A binder at this site had to cover a helical surface on which acidic side chains lie among exposed hydrophobic ones, burying the nonpolar groups without leaving the carboxylates short of water or polar partners. The target was a DUF465 domain-containing protein from Azospirillaceae, and the binder was a nanobody. All structures and binding effects described here, however plausible, were computed rather than measured.

Target sequence: MSDKLRHVVERFPDLEEMIKQHSADNRFFRSLCEDYGEAVEILRGWEASNSGRRSKRTAACRALIADLEQEILLELQSRIDGV

Starting nanobody: EVQLVESGGGVVQPGGSLRLSCAASGFTVGDYTMYWYRQAAGIERELIATINDGGRTNTVDSVKGRFTISRDNSENTMYLQMNSLRAEDTGLYYCAKRLSRNRKHGPSEIESLSVWGQGTLVTVSS

Folding the sequences together gives this model.
């Protein structure tokens, strides 16, 4: 469980406890965090095997990661607001 | 073949209202989390609102209280009601569906994790 949240916690370290709590309580949020972690691992693999961020696939992956970060933050804000 | 088609954009004065529609085909809108995004020129696209398969909605703070996401499963359509529009709300609005929970991954699947409409333009002119 926590290993699947590693990338999200690395990205938002000040929110670690809230990420862990919300992931435990909310299947949708847990799946979102897993999608984020998979996208990050795919991106890191491409960057490690290539000398940079030259491919359209790398750019598409970075855009997806940015989209998922916005969604993660929205979910956490919703938890703060009590919804 | 999954498709999303946005409509309802237009030119409106500050303080005005618009209702955007996102007509879905090739899937049942109520079975997925659906998203509204917007993008102003020269800016990274911004998530506005979500509605999940259980009907739970979220909206970002910048539009909270002004925008409401909803859906009509019988029409297979999602909506964004936009009230009290401001100049900073100007942009291209598009809906999206994400293919979360698909565990058969390869690097080529990244581009297919999201399905986007073509967008509908909202212009709030002062």
């Amino acid at each position: 469980m926590s290993d699947k949240l590693r990338h999200v916690v690395e990205r938002f370290p000040d929110l670690e406890e809230m990420i862990k709590q919300h992931s435990a309580d909310n299947r949708f949020f847990r799946s979102l965090c897993e999608d984020y972690g998979e996208a990050v691992e795919i991106l890191r693999g491409w960057e490690a095997s290539n000398s940079g961020r030259r491919s359209k696939r790398t750019a598409a992956c970075r855009a997806l990661i940015a989209d998922l970060e916005q969604e993660i933050l929205l979910e956490l804000q919703s938890r703060i607001d009590g919804v | 073949e999954v498709q999303l088609v946005e409509s309802g954009g237009g030119v409106v004065q500050p303080g005005g209202s618009l209702r955007l529609s996102c007509a879905a085909s090739g899937f049942t809108v109520g079975d997925y989390t659906m998203y509204w995004y917007r993008q102003a020129a020269g800016i990274e696209r911004e998530l506005i609102a979500t509605i999940n398969d259980g009907g739970r909605t979220n909206t970002v703070d910048s539009v909270k209280g002004r925008f409401t996401i909803s859906r009509d499963n019988s029409e297979n359509t999602m909506y964004l009601q936009m009230n009290s529009l401001r100049a900073e709300d100007t942009g291209l609005y598009y809906c999206a569906k994400r293919l979360s929970r698909n565990r058969k991954h390869g690097p080529s699947e990244i581009e297919s994790l999201s399905v986007w409409g073509q967008g509908t333009l909202v212009t709030v002119s002062s």

Numbering runs sequentially along each chain and follows no antibody scheme. In the starting model, the binder's framework, CDR1 and CDR2 lay mainly along the target helix from D67 to D81, while CDR3 reached target E38, I42, W46 and L64. Each step mutated the incumbent, the best design up to that point, and was judged against it.

In step 1, P107→E + S108→W in CDR3 was predicted to be deleterious. Binder P107 had rested on target W46, and S108 had grazed target R57. The variant could not be placed reliably, leaving the effects of added charge and added bulk unresolved.

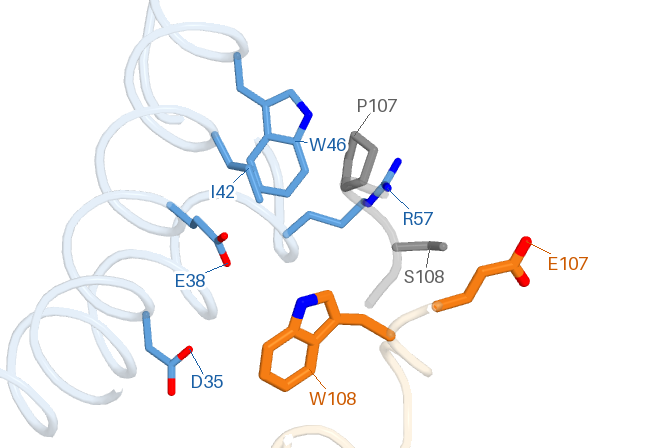
P107→E + S108→W laid onto the incumbent's pose, with old side chains in gray, new ones in orange, and target residues including I42, W46 and R57 in blue. Dashes in these pictures mark polar contacts in a single prediction; a bond that most other predictions lack is treated as absent in the text.

Step 2, R101→Q + P107→E in CDR3, was predicted to be neutral. Neither residue at position 101 held a steady contact, and E107 lay against target W46 as the proline had, suggesting that this contact did not require the ring. Binder Y37 gained a hydrogen bond to target E71, but the incumbent was retained.

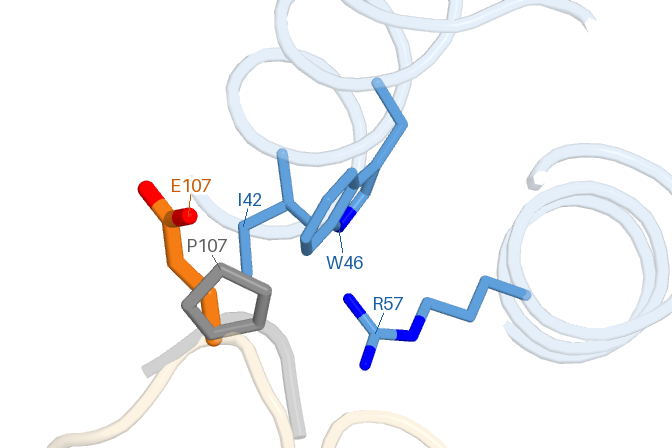
P107→E beside target I42, W46 and R57.

With R56→S + S108→A in step 3, the modelled interface deteriorated. In CDR2, R56 had only brushed target N26, S78 and V83, and S108 was similarly peripheral. No dependable pose emerged, and those faint contacts did not explain the loss.

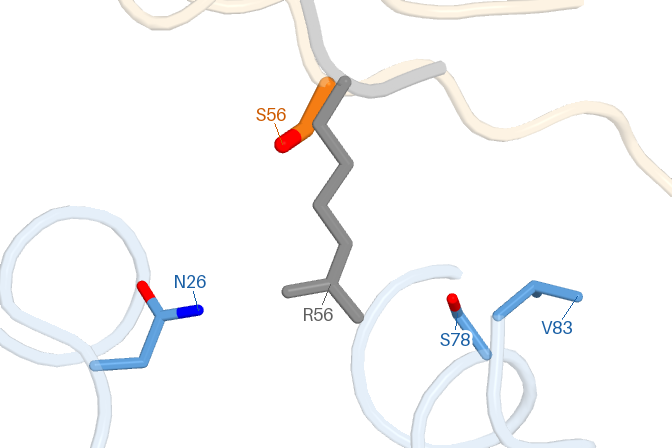
R56→S near target N26, S78 and V83.

Step 4, R98→N in CDR3, was predicted to destabilize the complex severely. The arginine had packed against target L68 and formed a salt bridge with target E71. The variant had no reliable pose, plausibly because a short, neutral amide could supply neither the reach nor the charge.

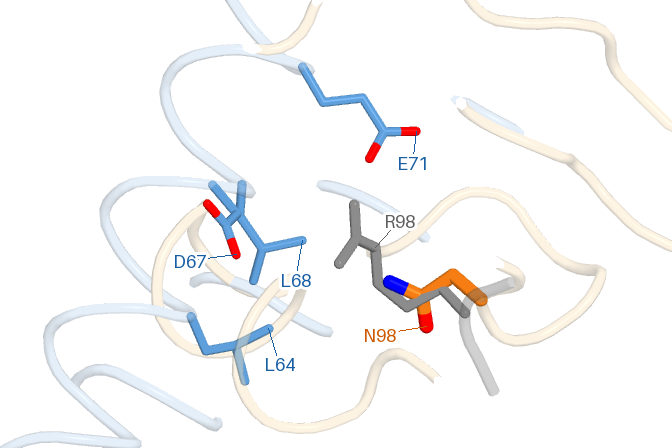
R98→N laid onto the incumbent's pose, with target L64, D67, L68 and E71.

In step 5, E111→T in CDR3 left the modelled interface essentially unchanged and was not kept. Threonine sat against target A60 just as glutamate had, so the negative charge appeared dispensable.

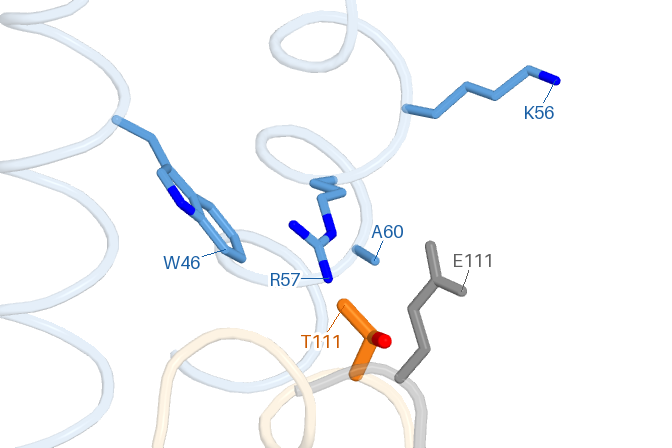
E111→T with target W46, K56, R57 and A60.

Step 6 combined Y35→R + P107→N and was predicted to be strongly deleterious. In CDR1, Y35 had both packed against and hydrogen-bonded to target E71, while binder P107 had met target W46. Although arginine could in principle pair with that glutamate, no convincing complex resulted, and neither mutation could be blamed alone.

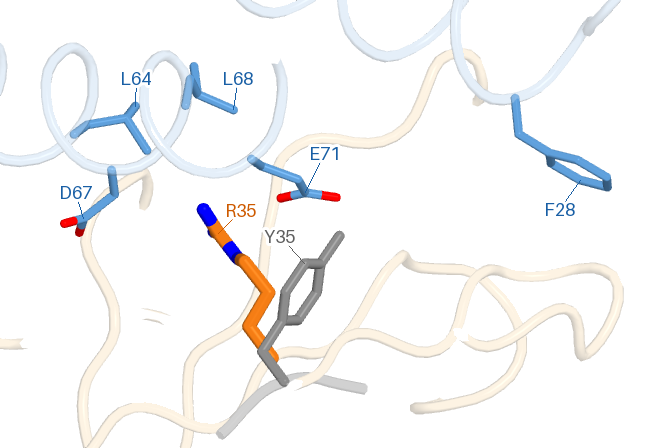
Y35→R with target F28, D67, L68 and E71.

In step 7, H105→F + S108→A in CDR3 was predicted to stabilize the complex. Phenylalanine gave up the histidine's hydrogen bond to target E38 but packed across target D35, E38 and I42, whereas A108 made no lasting contact. Binder I110 also traded target A39 and L64 for A60. Broader packing at 105 offered a plausible explanation, though it was not tested alone. Both mutations passed into the new incumbent.

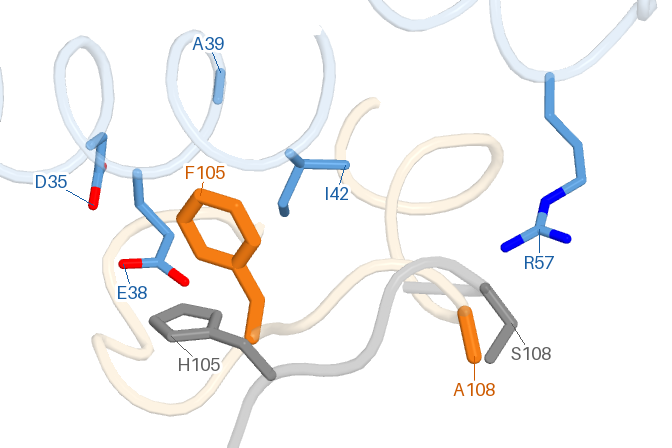
H105→F + S108→A with target D35, E38, A39, I42 and R57.

The E111→W mutation of step 8 made the modelled interface deteriorate sharply. In this incumbent, E111 only skimmed target K56, R57 and A60, and the variant could not be positioned with confidence. Since threonine had been tolerated, the indole's bulk was a likelier cause than the lost charge.

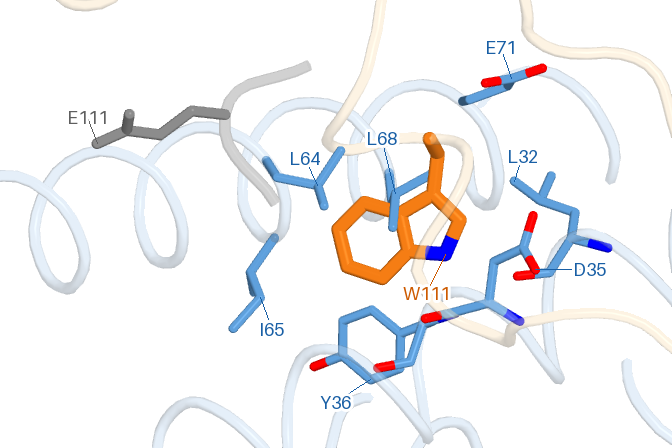
E111→W laid onto the incumbent's pose, with target residues including L32, Y36, L64 and L68.

For step 9, N58→Q + P107→V, the prediction was a large destabilization. In CDR2, N58 had packed against target L74 and hydrogen-bonded to target E75 and S78, while binder P107 lay on target I42 and W46. A longer amide or an altered loop shape might have spoiled the fit, but there was no trustworthy pose to check.

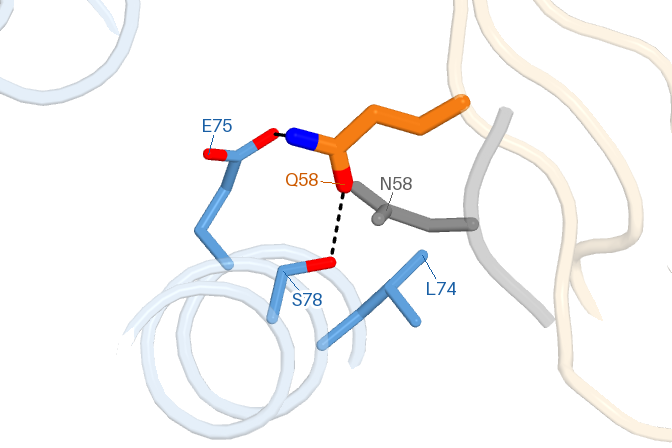
N58→Q beside target L74, E75 and S78.

Step 10, R103→Q + G106→F in CDR3, was predicted to be highly deleterious. Binder R103, initially salt-bridged to target E34 and E38, had no steady partner in this incumbent, and G106 scarcely reached target I42. The variant's placement was uncertain, and the old contacts did not account for so large an effect.

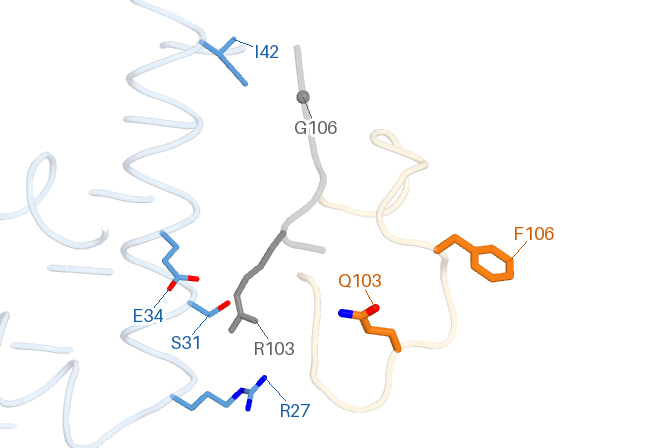
R103→Q + G106→F laid onto the incumbent's pose, with target R27, S31, E34 and I42.

In step 11, F105→D + I110→E in CDR3 was predicted to destabilize the complex greatly. Binder F105 had covered target D35, E38 and I42, and binder I110 had nestled among target I42, W46, A60 and C61. No reliable pose remained. Charge repulsion at 105 and the cost of burying a carboxylate at 110 could both have contributed.

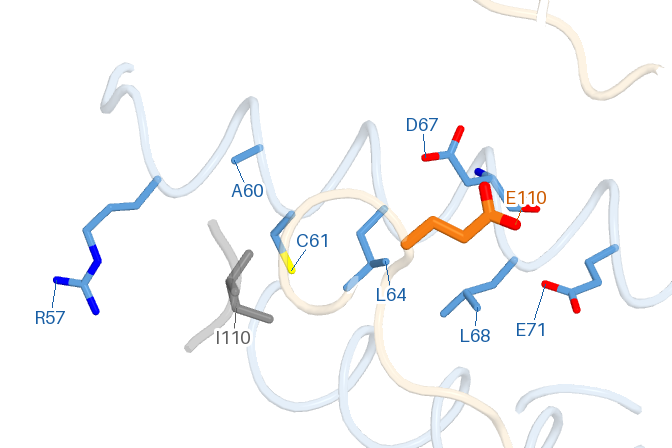
I110→E laid onto the incumbent's pose, with target residues including R57, A60, C61 and L64.

Step 12 introduced T33→I in CDR1, and the modelled interface deteriorated. Threonine had leaned on target F28, whereas the isoleucine variant found no well-defined position. Greater hydrophobicity beside that ring apparently did not offset the larger size or the missing hydroxyl.

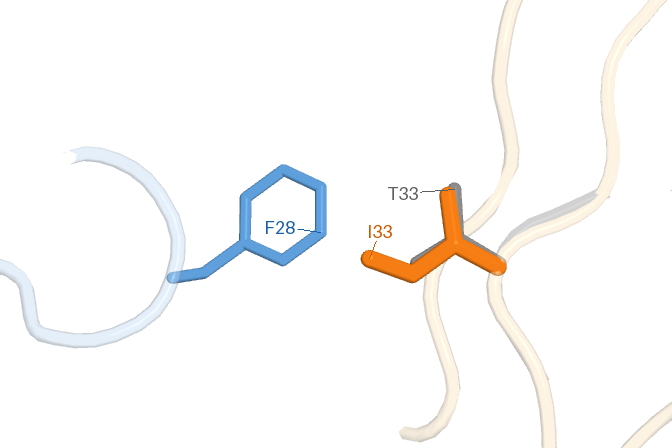
T33→I laid onto the incumbent's pose, next to target F28.

In step 13, N58→S + S100→I was predicted to be severely deleterious. Binder N58 had hydrogen-bonded to target E75 and S78, and S100 in CDR3 to target D35. Shortening one side chain and removing the other's hydroxyl may have broken these bonds, although the variant gave no dependable pose.

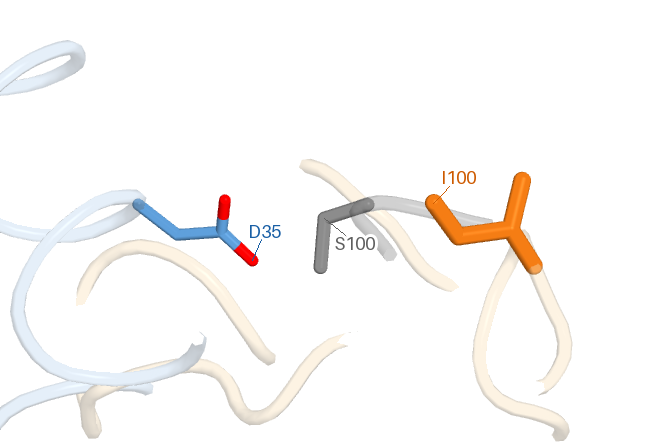
S100→I laid onto the incumbent's pose, next to target D35.

Step 14, R103→Y + A108→T in CDR3, was predicted to destabilize the complex. Position 103 still lacked a steady contact, and T108 merely grazed target R57. The effect may have been indirect: binder R98 lost target L68, and binder I110 lost target I42 and A60. New packing of I110 on target L64 and of binder E111 on target A60 apparently did not compensate.

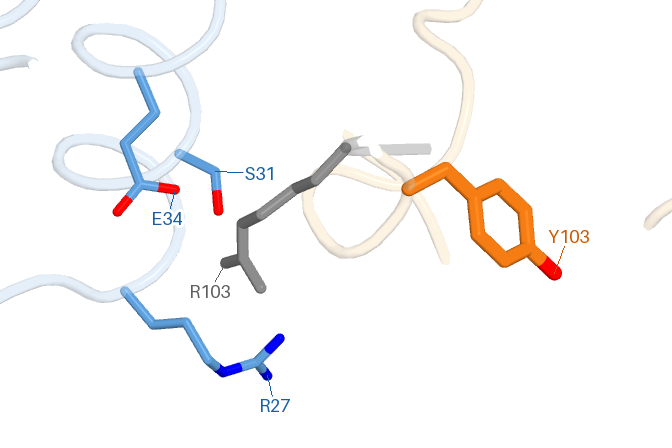
R103→Y near target R27, S31 and E34.

With R101→K + F105→L in step 15, the modelled interface improved. In CDR3, R101 had rested on target F28, whereas K101 formed salt bridges with target D35 and E38. Binder L105 gave up the phenylalanine's contacts with target D35 and I42, but packed against target E38 and A39 and made a backbone hydrogen bond to E38.

Elsewhere, binder Y37 and R56 gained hydrogen bonds to target E71 and the V83 backbone, respectively, while binder N58 lost target S78 and R98 lost target L68. Better pairing with the acidic patch was a reasonable inference, but the mutations were not separated. Both were carried forward.

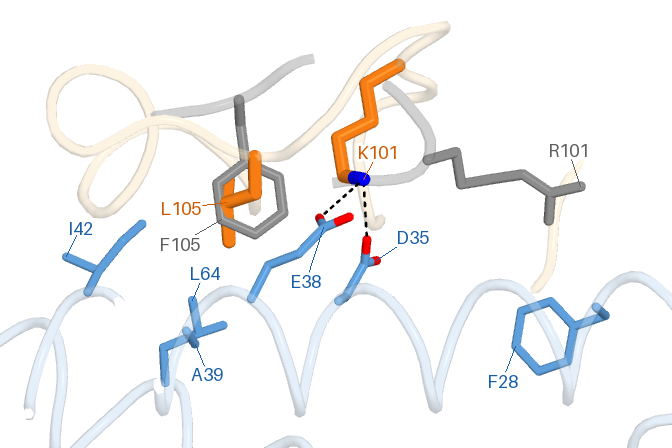
R101→K + F105→L with target F28, D35, E38, A39 and I42.

In step 16, R56→T + I110→F was predicted to be strongly deleterious. Threonine lost the arginine's hydrogen bonds to target S78 and V83. Binder F110 kept target I42 and C61 but exchanged W46 and A60 for A39 and L64, and binder T33 came away from target F28. Either the shorter CDR2 side chain or the bulkier CDR3 one could have been responsible.

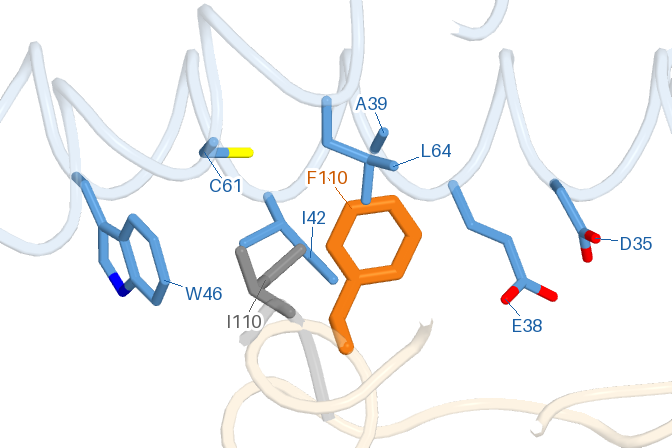
I110→F with target A39, I42, W46, C61 and L64.

Step 17, I110→P, caused the modelled interface to deteriorate greatly. The isoleucine had packed among target I42, W46, A60 and C61, and the variant could not be placed reliably. Proline probably filled that space poorly and may also have distorted the loop backbone.

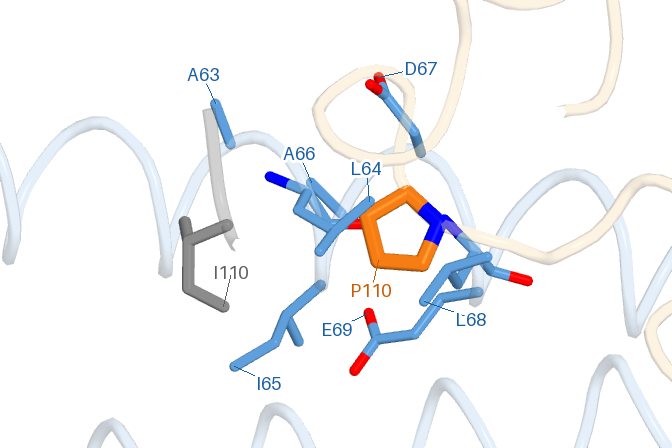
I110→P laid onto the incumbent's pose, with target residues A63 to E69.

In step 18, I110→M was predicted to destabilize the complex severely. Methionine kept target I42, W46 and C61, lost A60, and added A39 and L64. Binder R56 gained a salt bridge to target E75, but framework Y37 and R45 lost hydrogen bonds to target E71 and Q70. Hydrophobicity alone thus seemed insufficient, and isoleucine's compact, branched shape probably mattered.

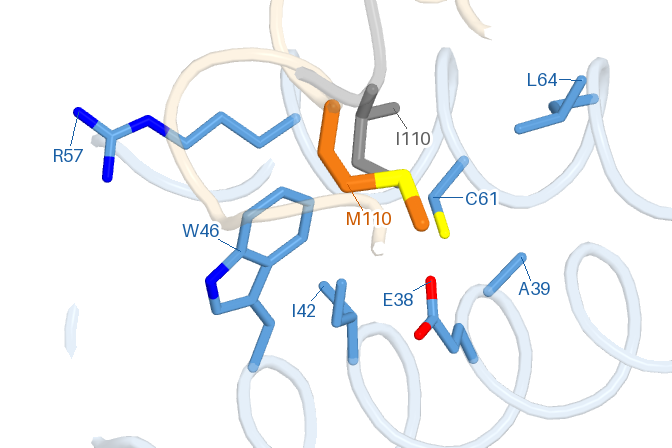
I110→M with target A39, I42, W46, C61 and L64.

Step 19, G106→R in CDR3, was predicted to be beneficial and was retained. Like glycine, arginine only brushed target I42, but neighboring binder L105 now packed against that residue, while binder R56 lost its bond to the target V83 backbone. Direct contacts did not explain the gain, which might reflect a loop adjustment or long-range attraction to the acidic surface.

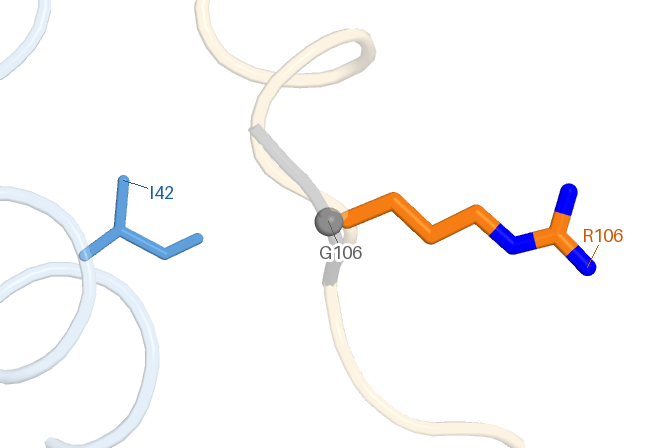
G106→R beside target I42.

The best design overall carried R101→K + H105→L + G106→R + S108→A. Its modelled interface was greatly improved over the start, although it was predicted with only moderate confidence.

Final nanobody: EVQLVESGGGVVQPGGSLRLSCAASGFTVGDYTMYWYRQAAGIERELIATINDGGRTNTVDSVKGRFTISRDNSENTMYLQMNSLRAEDTGLYYCAKRLSKNRKLRPAEIESLSVWGQGTLVTVSS

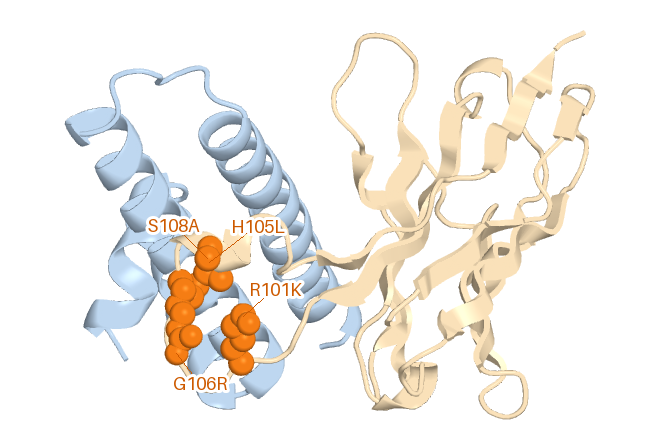
The whole final complex, with the target in pale blue, the binder in pale orange, and side chains that differ from the start as orange spheres.

Taken together, the predictions favored a binder that met the target's acids with polar or basic groups and its nonpolar patches with closely fitted side chains. Binder R98, supported by Y35 and Y37, paired with target E71, while framework R45 and K64 paired with target D67 and D81. Binder L47, N58 and V60 covered target L74, and a small threonine at 33 suited target F28. In CDR3, isoleucine at 110 was the preferred fit against target I42, W46, A60 and C61. A nonpolar residue at 105 and basic residues at 101 and 106 completed the favored combination, although the K101 salt bridges did not persist in the final model.

The predictions argued against shortening and neutralizing binder R98, reshaping I110 even with another hydrophobic residue, or adding bulk at 33 or 111. Replacing binder Y35, R56 or N58, or placing an acid at 105, was also disfavored, though each was tested only alongside another mutation.